A lone glutamate sits on a strand at the edge of this binding site, the only acidic residue on a surface rich in aliphatic side chains and accessible backbone. It belongs to the target, an RNase NYN domain-containing protein from Sulfitobacter.

Target sequence: MKVTVLVDGSNTLFWGGEQARPELPKAVATSLVARRFQPVVFFDHSIDRWMNSAALDGLRMIAEVIIAPRGTKADALLLAACQGGKIQIISNDRFRDWRPDYPHMRKEWFVTGSIGKGQRVSFSKKLRSAPL

The starting design, a helical minibinder of 93 residues: QKFFERLDKLSAEQKKILLELMEELLKIMEEAYKGREEGERFREAYELARKFRGDDPERNRNGIAFAYIFLMYNSPNGRPLEELEKILKKFFQ

Predicted complex (target, then binder):
Amino acid sequence: MKVTVLVDGSNTLFWGGEQARPELPKAVATSLVARRFQPVVFFDHSIDRWMNSAALDGLRMIAEVIIAPRGTKADALLLAACQGGKIQIISNDRFRDWRPDYPHMRKEWFVTGSIGKGQRVSFSKKLRSAPL
Amino acid sequence: QKFFERLDKLSAEQKKILLELMEELLKIMEEAYKGREEGERFREAYELARKFRGDDPERNRNGIAFAYIFLMYNSPNGRPLEELEKILKKFFQ
Repeated sequence: MKVTVLVDGSNTLFWGGEQARPELPKAVATSLVARRFQPVVFFDHSIDRWMNSAALDGLRMIAEVIIAPRGTKADALLLAACQGGKIQIISNDRFRDWRPDYPHMRKEWFVTGSIGKGQRVSFSKKLRSAPL
Repeated sequence: QKFFERLDKLSAEQKKILLELMEELLKIMEEAYKGREEGERFREAYELARKFRGDDPERNRNGIAFAYIFLMYNSPNGRPLEELEKILKKFFQ
């Protein structure tokens, strides 16, 4: 069975700069699939502002997508789903605003990354091949 | 057979019912692990899953997917996964 990795999809839109790039969540997910992981990509309810249906459908071909309901931040879903770091979160966000609600939060829960030439995806560390 | 492929084939009403069942399981697991860290995680997941409920089948579907990810990987003794599998067996038969 492939190991699940959670992806902060809304964050990955901005890995290429200040403007959202609708192709980047799929680029990140594709890299995770190539590394034999099962990505689950989370978005805020407003994702259609940034990605049209074709871009979202393309992402759904290779990853599970979960869109937060109005009134719930995707961050809350990610922090709950990672279950105290058993499942890693791909994001460049530090989640500082969530520390009062998650005082046990640790940086090891998160894996940061970057987009290079040709949409090559790099991660800050080797992803765990099994959940803790 | 992948759960998410089967999920996407459910009717709007079936999605609504399944989300309600998964919420009930999260609540049962909260009570079963009361006083432990796992119980607090089940409570949080229950409260989040409830925010998806409504008349929109895509929103309900997202709630089911969230609850499934949580239950699949929060299994300190295998118990939540075993109970989830019982529900799914009855639902998808």

All structures and changes in binding described here are computed, and none has been measured. Each design makes its swaps in the binder and is compared with the parent sequence, the best one so far.

Does asparagine in place of Arg41 improve the fit to the target? No, predicted binding is far worse. Arg41, on the binder's third helix, lies against the target's Gln83 and hydrogen-bonds to its backbone. Asparagine may be too short to do this, though the design has no reliable pose to inspect.

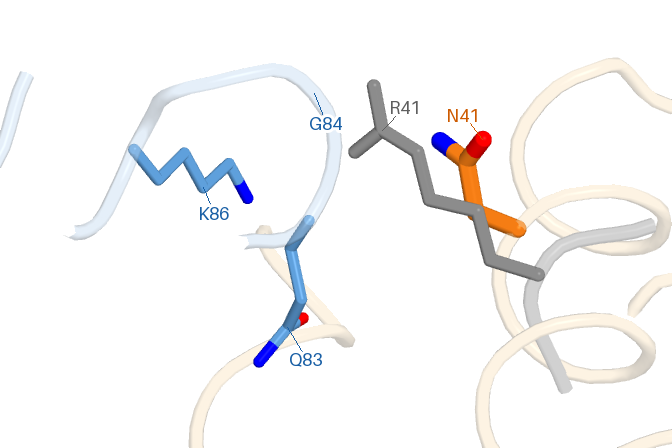
Asparagine in place of Arg41, overlaid on the parent pose near Gln83 and Lys86, with the old side chain gray, the new orange and target residues blue. Here and below, any dashes link polar atoms that lie close in one sampled model; a bond that most other predictions lack is treated as absent in the text.

What's the verdict on threonine in place of Asn62 with leucine in place of Phe66? Unfavourable, with much weaker modelled binding. On the fourth helix, Asn62 hydrogen-bonds to the backbone of target Ile67, while Phe66 covers target Leu77 and Ala80. The binder shifts: threonine meets the target's Pro69 and Leu77 instead, and leucine only grazes the surface. Either swap could be responsible.

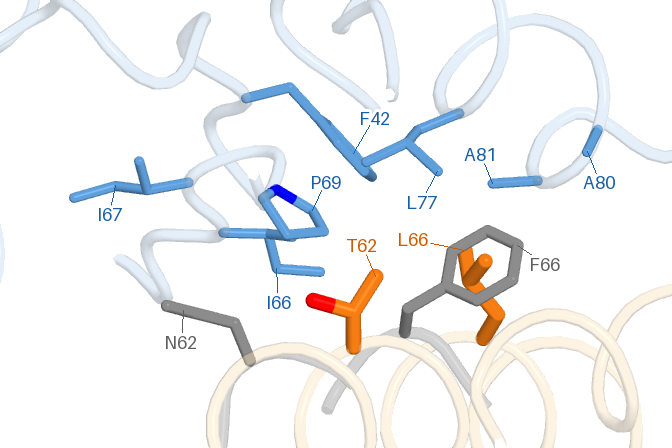
Threonine in place of Asn62 and leucine in place of Phe66, with target Ile67, Pro69 and Leu77.

Do histidine in place of Phe52 and proline in place of Asn62 leave binding better or worse? Far worse, by prediction, with no dependable pose. Phe52 rests on the target's Ala68, Pro69 and Leu77, a nonpolar patch that probably suits histidine less. Proline cannot supply asparagine's side-chain hydrogen bond and may distort the helix.

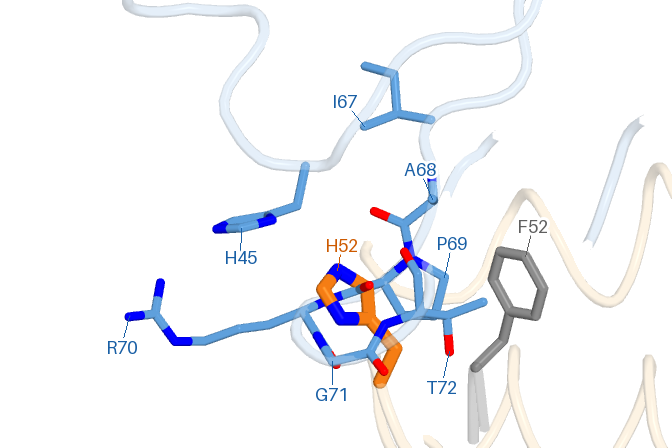
Histidine in place of Phe52, overlaid on the parent pose near target Ala68 and Pro69.

How is the favourability of binding affected by tyrosine in place of Phe4? It goes up in the prediction. Both rings, on the first helix, lie against target Glu64. A hydroxyl may suit that polar edge, but no new hydrogen bond appears to explain the gain. This design becomes the parent sequence.

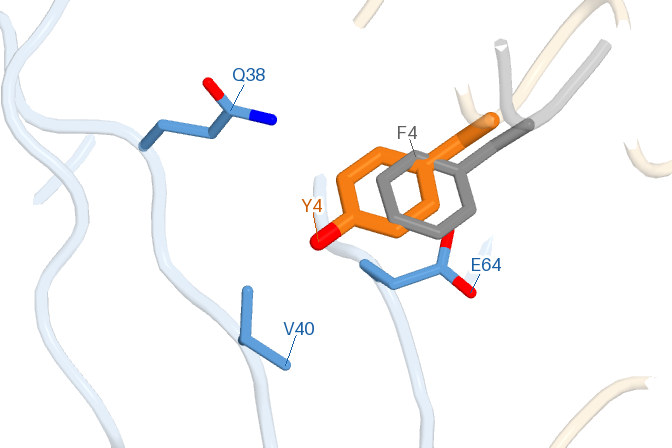
Tyrosine in place of Phe4, with target Gln38, Val40 and Glu64.

Is binding enhanced by alanine in place of Glu37 with glutamate in place of Arg61? No, it is predicted to be greatly diminished, and the pose is uncertain. Glu37 only brushes target His104, whereas Arg61 forms a salt bridge with target Glu64. Turning that attraction into repulsion is the likelier cause.

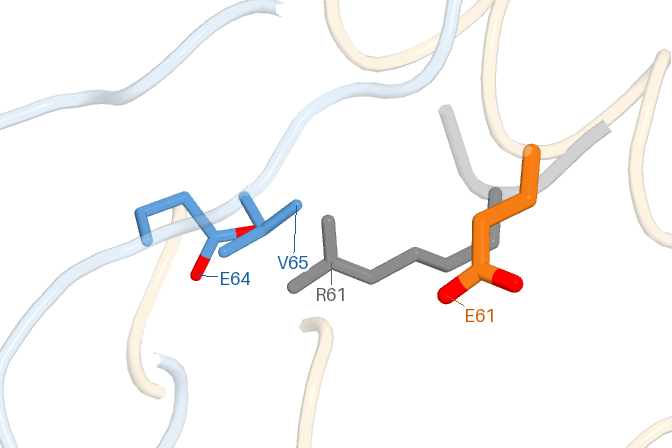
Glutamate in place of Arg61, overlaid on the parent pose near target Glu64 and Val65.

Is aspartate in place of Asn62 an improvement or a regression? A large predicted regression. Asparagine touches target Ile66 and bonds to the backbone of Ile67; aspartate ends up skimming the target's loop from Arg70 to Thr72. In this sequence, exchanging an amide for a charge apparently unseats the position.

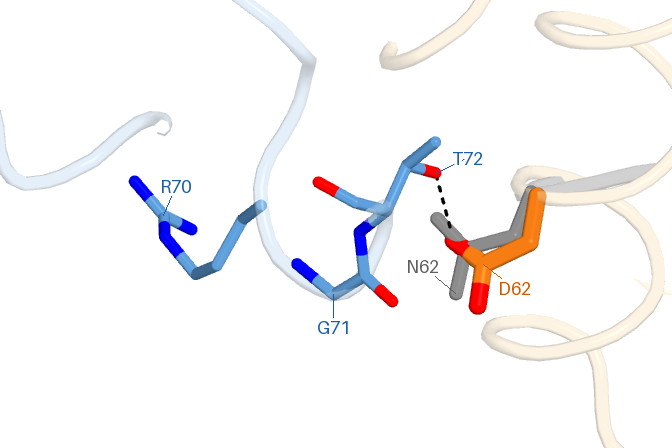
Aspartate in place of Asn62, with the old binder overlaid on the new pose near target Arg70, Gly71 and Thr72.

Do lysine in place of Arg41 and tryptophan in place of Phe70 improve complementarity? No, computed binding worsens sharply. Lysine keeps the charge but loses the hold on target Gln83, and tryptophan hardly reaches target Ala80, where phenylalanine sat. The binder moves, breaking Asn62's backbone bond, perhaps because the larger ring does not fit.

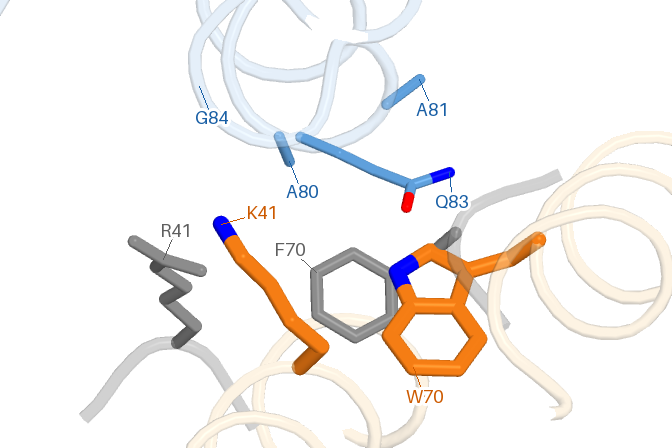
Lysine in place of Arg41 and tryptophan in place of Phe70, with target Ala80 and Gln83.

What should we make of aspartate in place of Arg41 with leucine in place of Arg59? It is very unfavourable for predicted binding, and no trustworthy pose emerges. Arg59 has only a glancing contact with target Pro69, so suspicion falls on losing Arg41's reach to target Gln83.

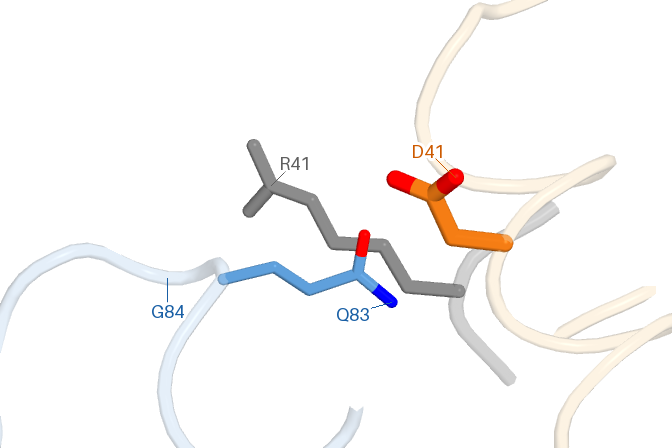
Aspartate in place of Arg41, overlaid on the parent pose near target Gln83 and Gly84.

Does leucine in place of Arg61 bind better or worse than the parent sequence? Much worse, in the model. The salt bridge to target Glu64 disappears, and the binder docks differently, with leucine on target Pro69. The charge pair probably helps set the binder's orientation.

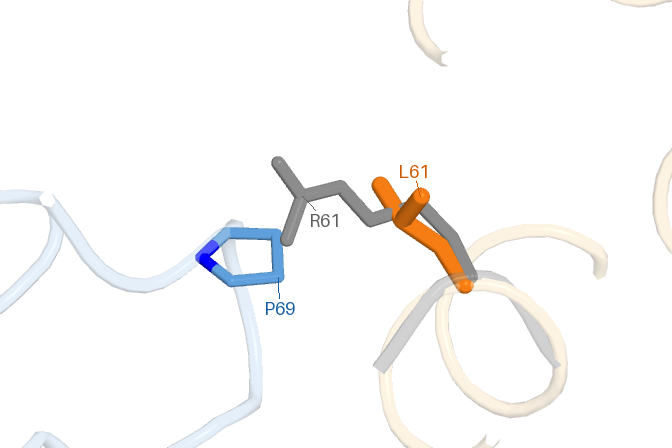
Leucine in place of Arg61, with the old binder overlaid on the new pose near target Pro69.

What does aspartate in place of Asn74 do to the favourability of binding? It goes down steeply in the calculation. Asn74 hydrogen-bonds to the backbone of target Ala81 and Gly84. Aspartate makes no lasting contact and the pose shifts, plausibly because a carboxylate cannot donate hydrogen bonds to carbonyls.

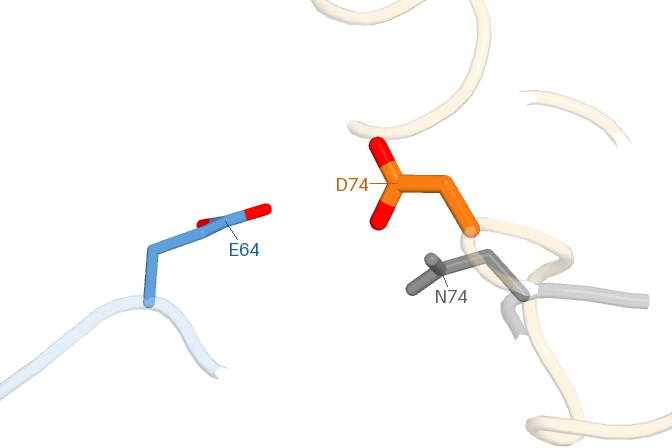
Aspartate in place of Asn74, with the old binder overlaid on the new pose and target Glu64 drawn.

Do lysine in place of Glu37 and isoleucine in place of Leu48 enhance binding? No, expected binding is diminished. Lysine gives up a marginal contact with target His104. Leucine spans target Ala76 and Leu77, while isoleucine, branching closer to the backbone, keeps only Leu77. That thinner coverage may account for the decline.

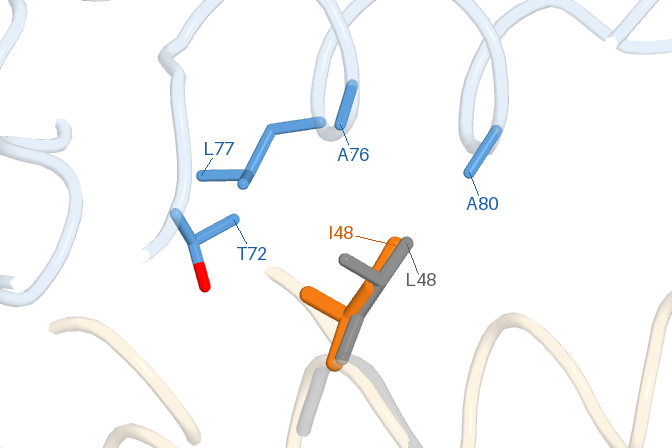
Isoleucine in place of Leu48, with target Ala76, Leu77 and Ala80.

Is tyrosine in place of Phe52 with leucine in place of Ile69 a step forward or back? A long step back in predicted binding. Tyrosine keeps the ring's contacts and adds a hydrogen bond to the backbone of target Ile67. Leucine still meets target Val40 and gains Phe42 and Gln83. These added contacts leave the loss unexplained.

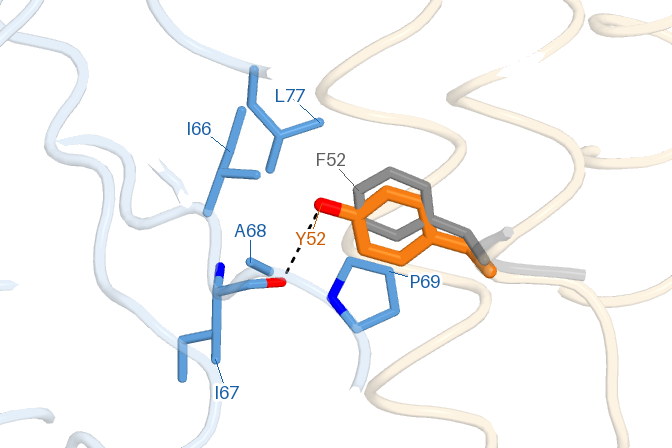
Tyrosine in place of Phe52, with target Ile67, Ala68, Pro69 and Leu77.

Do aspartate in place of Glu44 and glutamine in place of Glu58 improve the interface? No, predicted binding is about unchanged. The shorter aspartate loses hydrogen bonds to target Gln83 and Tyr102, and glutamine loses a salt bridge to target Arg60. Those links may be dispensable, or offset as the binder's Phe66 and Phe70 pick up target Phe42 and Ala81.

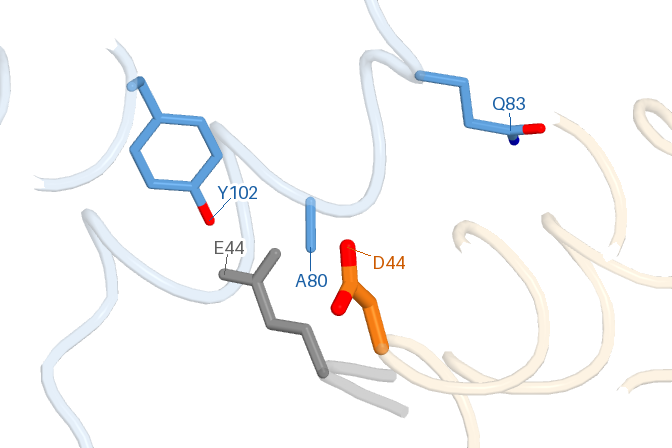
Aspartate in place of Glu44, with target Ala80, Gln83 and Tyr102.

What's the verdict on phenylalanine in place of Arg61 with glutamine in place of Asn62? Strongly unfavourable, as modelled. The links to target Glu64 and Ile67 both vanish. The binder takes a different pose, with phenylalanine on target Pro69 and glutamine bonded to the backbone of Gly71, echoing the design with leucine at 61.

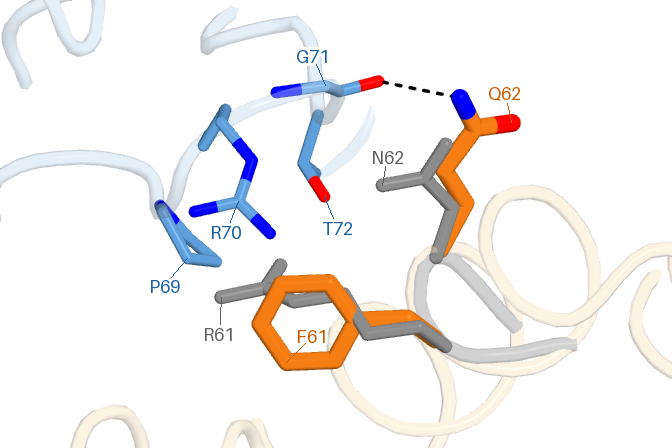
Phenylalanine in place of Arg61 and glutamine in place of Asn62, with the old binder overlaid on the new pose near target Pro69 and Gly71.

Does alanine in place of Arg41 leave binding better or worse? Far worse in the prediction, with no convincing pose. A methyl group is unlikely to reach target Gln83. Since asparagine alone fares similarly, arginine's length or charged tip seems to matter.

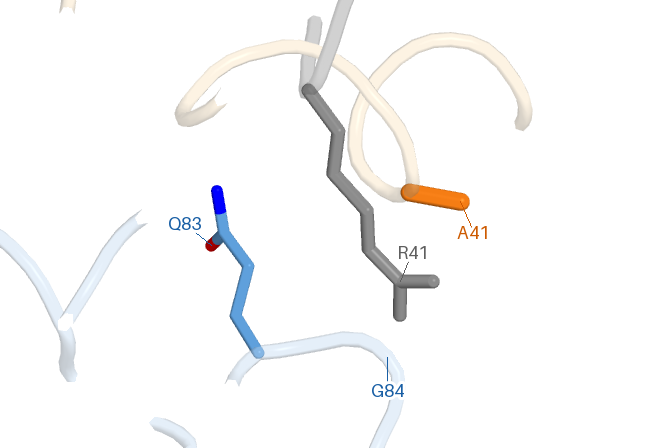
Alanine in place of Arg41, overlaid on the parent pose near target Gln83 and Gly84.

How do phenylalanine in place of Tyr4 and valine in place of Tyr73 affect binding? Computed binding is essentially unaffected. The restored phenylalanine still lies on target Glu64. Valine keeps target Ile87 but loses Lys86 and the hydrogen bond to Thr4, suggesting that the large ring at 73 is not essential. The parent sequence stays.

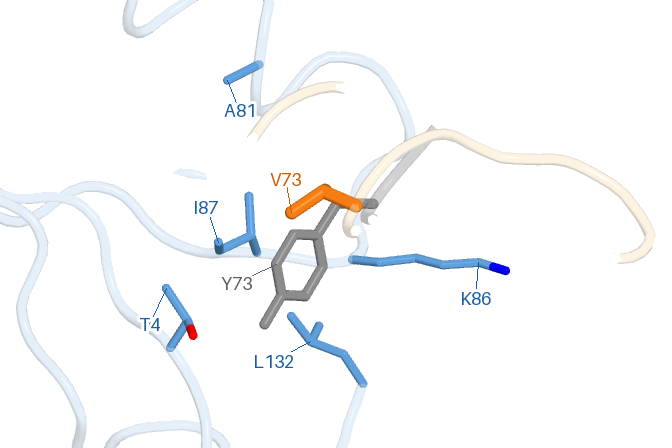
Valine in place of Tyr73, with target Thr4, Lys86 and Ile87.

Is binding enhanced by arginine in place of Ile69? No, it is predicted to fall greatly. Arginine keeps contact with target Val40 and gains a salt bridge to Glu64, but the binder's Phe70 comes off target Ala80. A bulky charge on this nonpolar patch may cost more than the bridge repays.

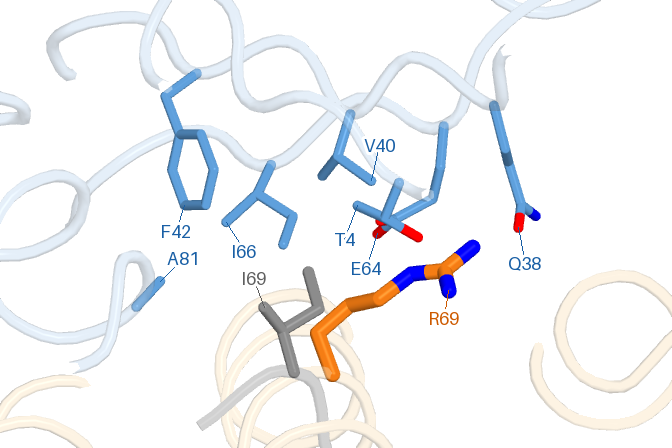
Arginine in place of Ile69, with target Val40, Phe42 and Glu64.

Is aspartate in place of Asn62 with lysine in place of Ala65 an improvement or a regression? A predicted improvement, and it becomes the parent sequence. Like alanine, lysine touches target Ile66, but it also bonds to the backbone of Val65 and takes over the Glu64 salt bridge from the binder's Arg61, despite target Arg60 nearby. Aspartate now retains the bond to target Ile67. Because aspartate alone does badly, lysine appears to rescue it, although lysine is not tested alone.

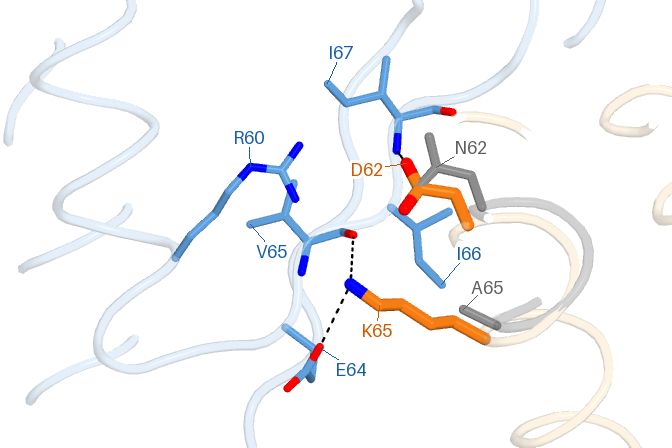
Aspartate in place of Asn62 and lysine in place of Ala65, with target Arg60, Glu64, Val65 and Ile67.

The best design carries Tyr4, Asp62 and Lys65. It has a confidently modelled interface and is predicted to bind far better than the starting design.

Its sequence: QKFYERLDKLSAEQKKILLELMEELLKIMEEAYKGREEGERFREAYELARKFRGDDPERNRDGIKFAYIFLMYNSPNGRPLEELEKILKKFFQ

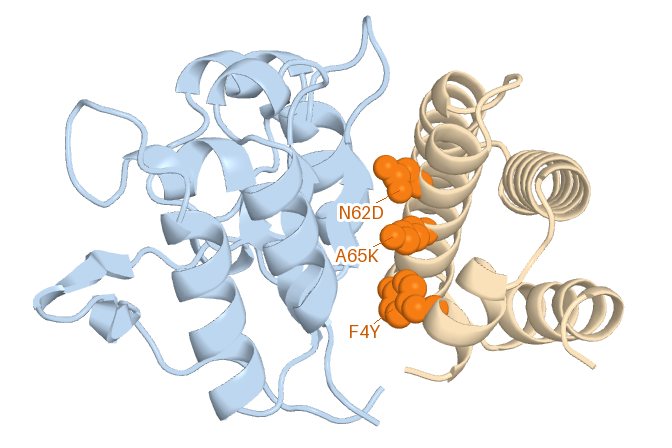
The final complex, with the target pale blue, the binder pale orange and side chains that differ from the start as orange spheres.

Against this target, the predictions favour a positive partner for its Glu64, supplied from binder position 61 or 65, with tyrosine at 4 alongside. They favour side chains that bond to the target's backbone, namely asparagine at 74 and, at 62, asparagine or an aspartate accompanied by Lys65. Arginine is preferred at 41, against target Gln83.

Between these polar anchors, the binder's Leu48, Phe52, Phe66, Ile69 and Phe70 cover the target's nonpolar surface, though most are varied only in paired swaps. Binder positions 44, 58 and 73 look more forgiving. The predictions argue against shortening Arg41, removing the charge at 61 without another partner for Glu64, placing aspartate at 74 or on its own at 62, and putting arginine at 69, even for a new salt bridge.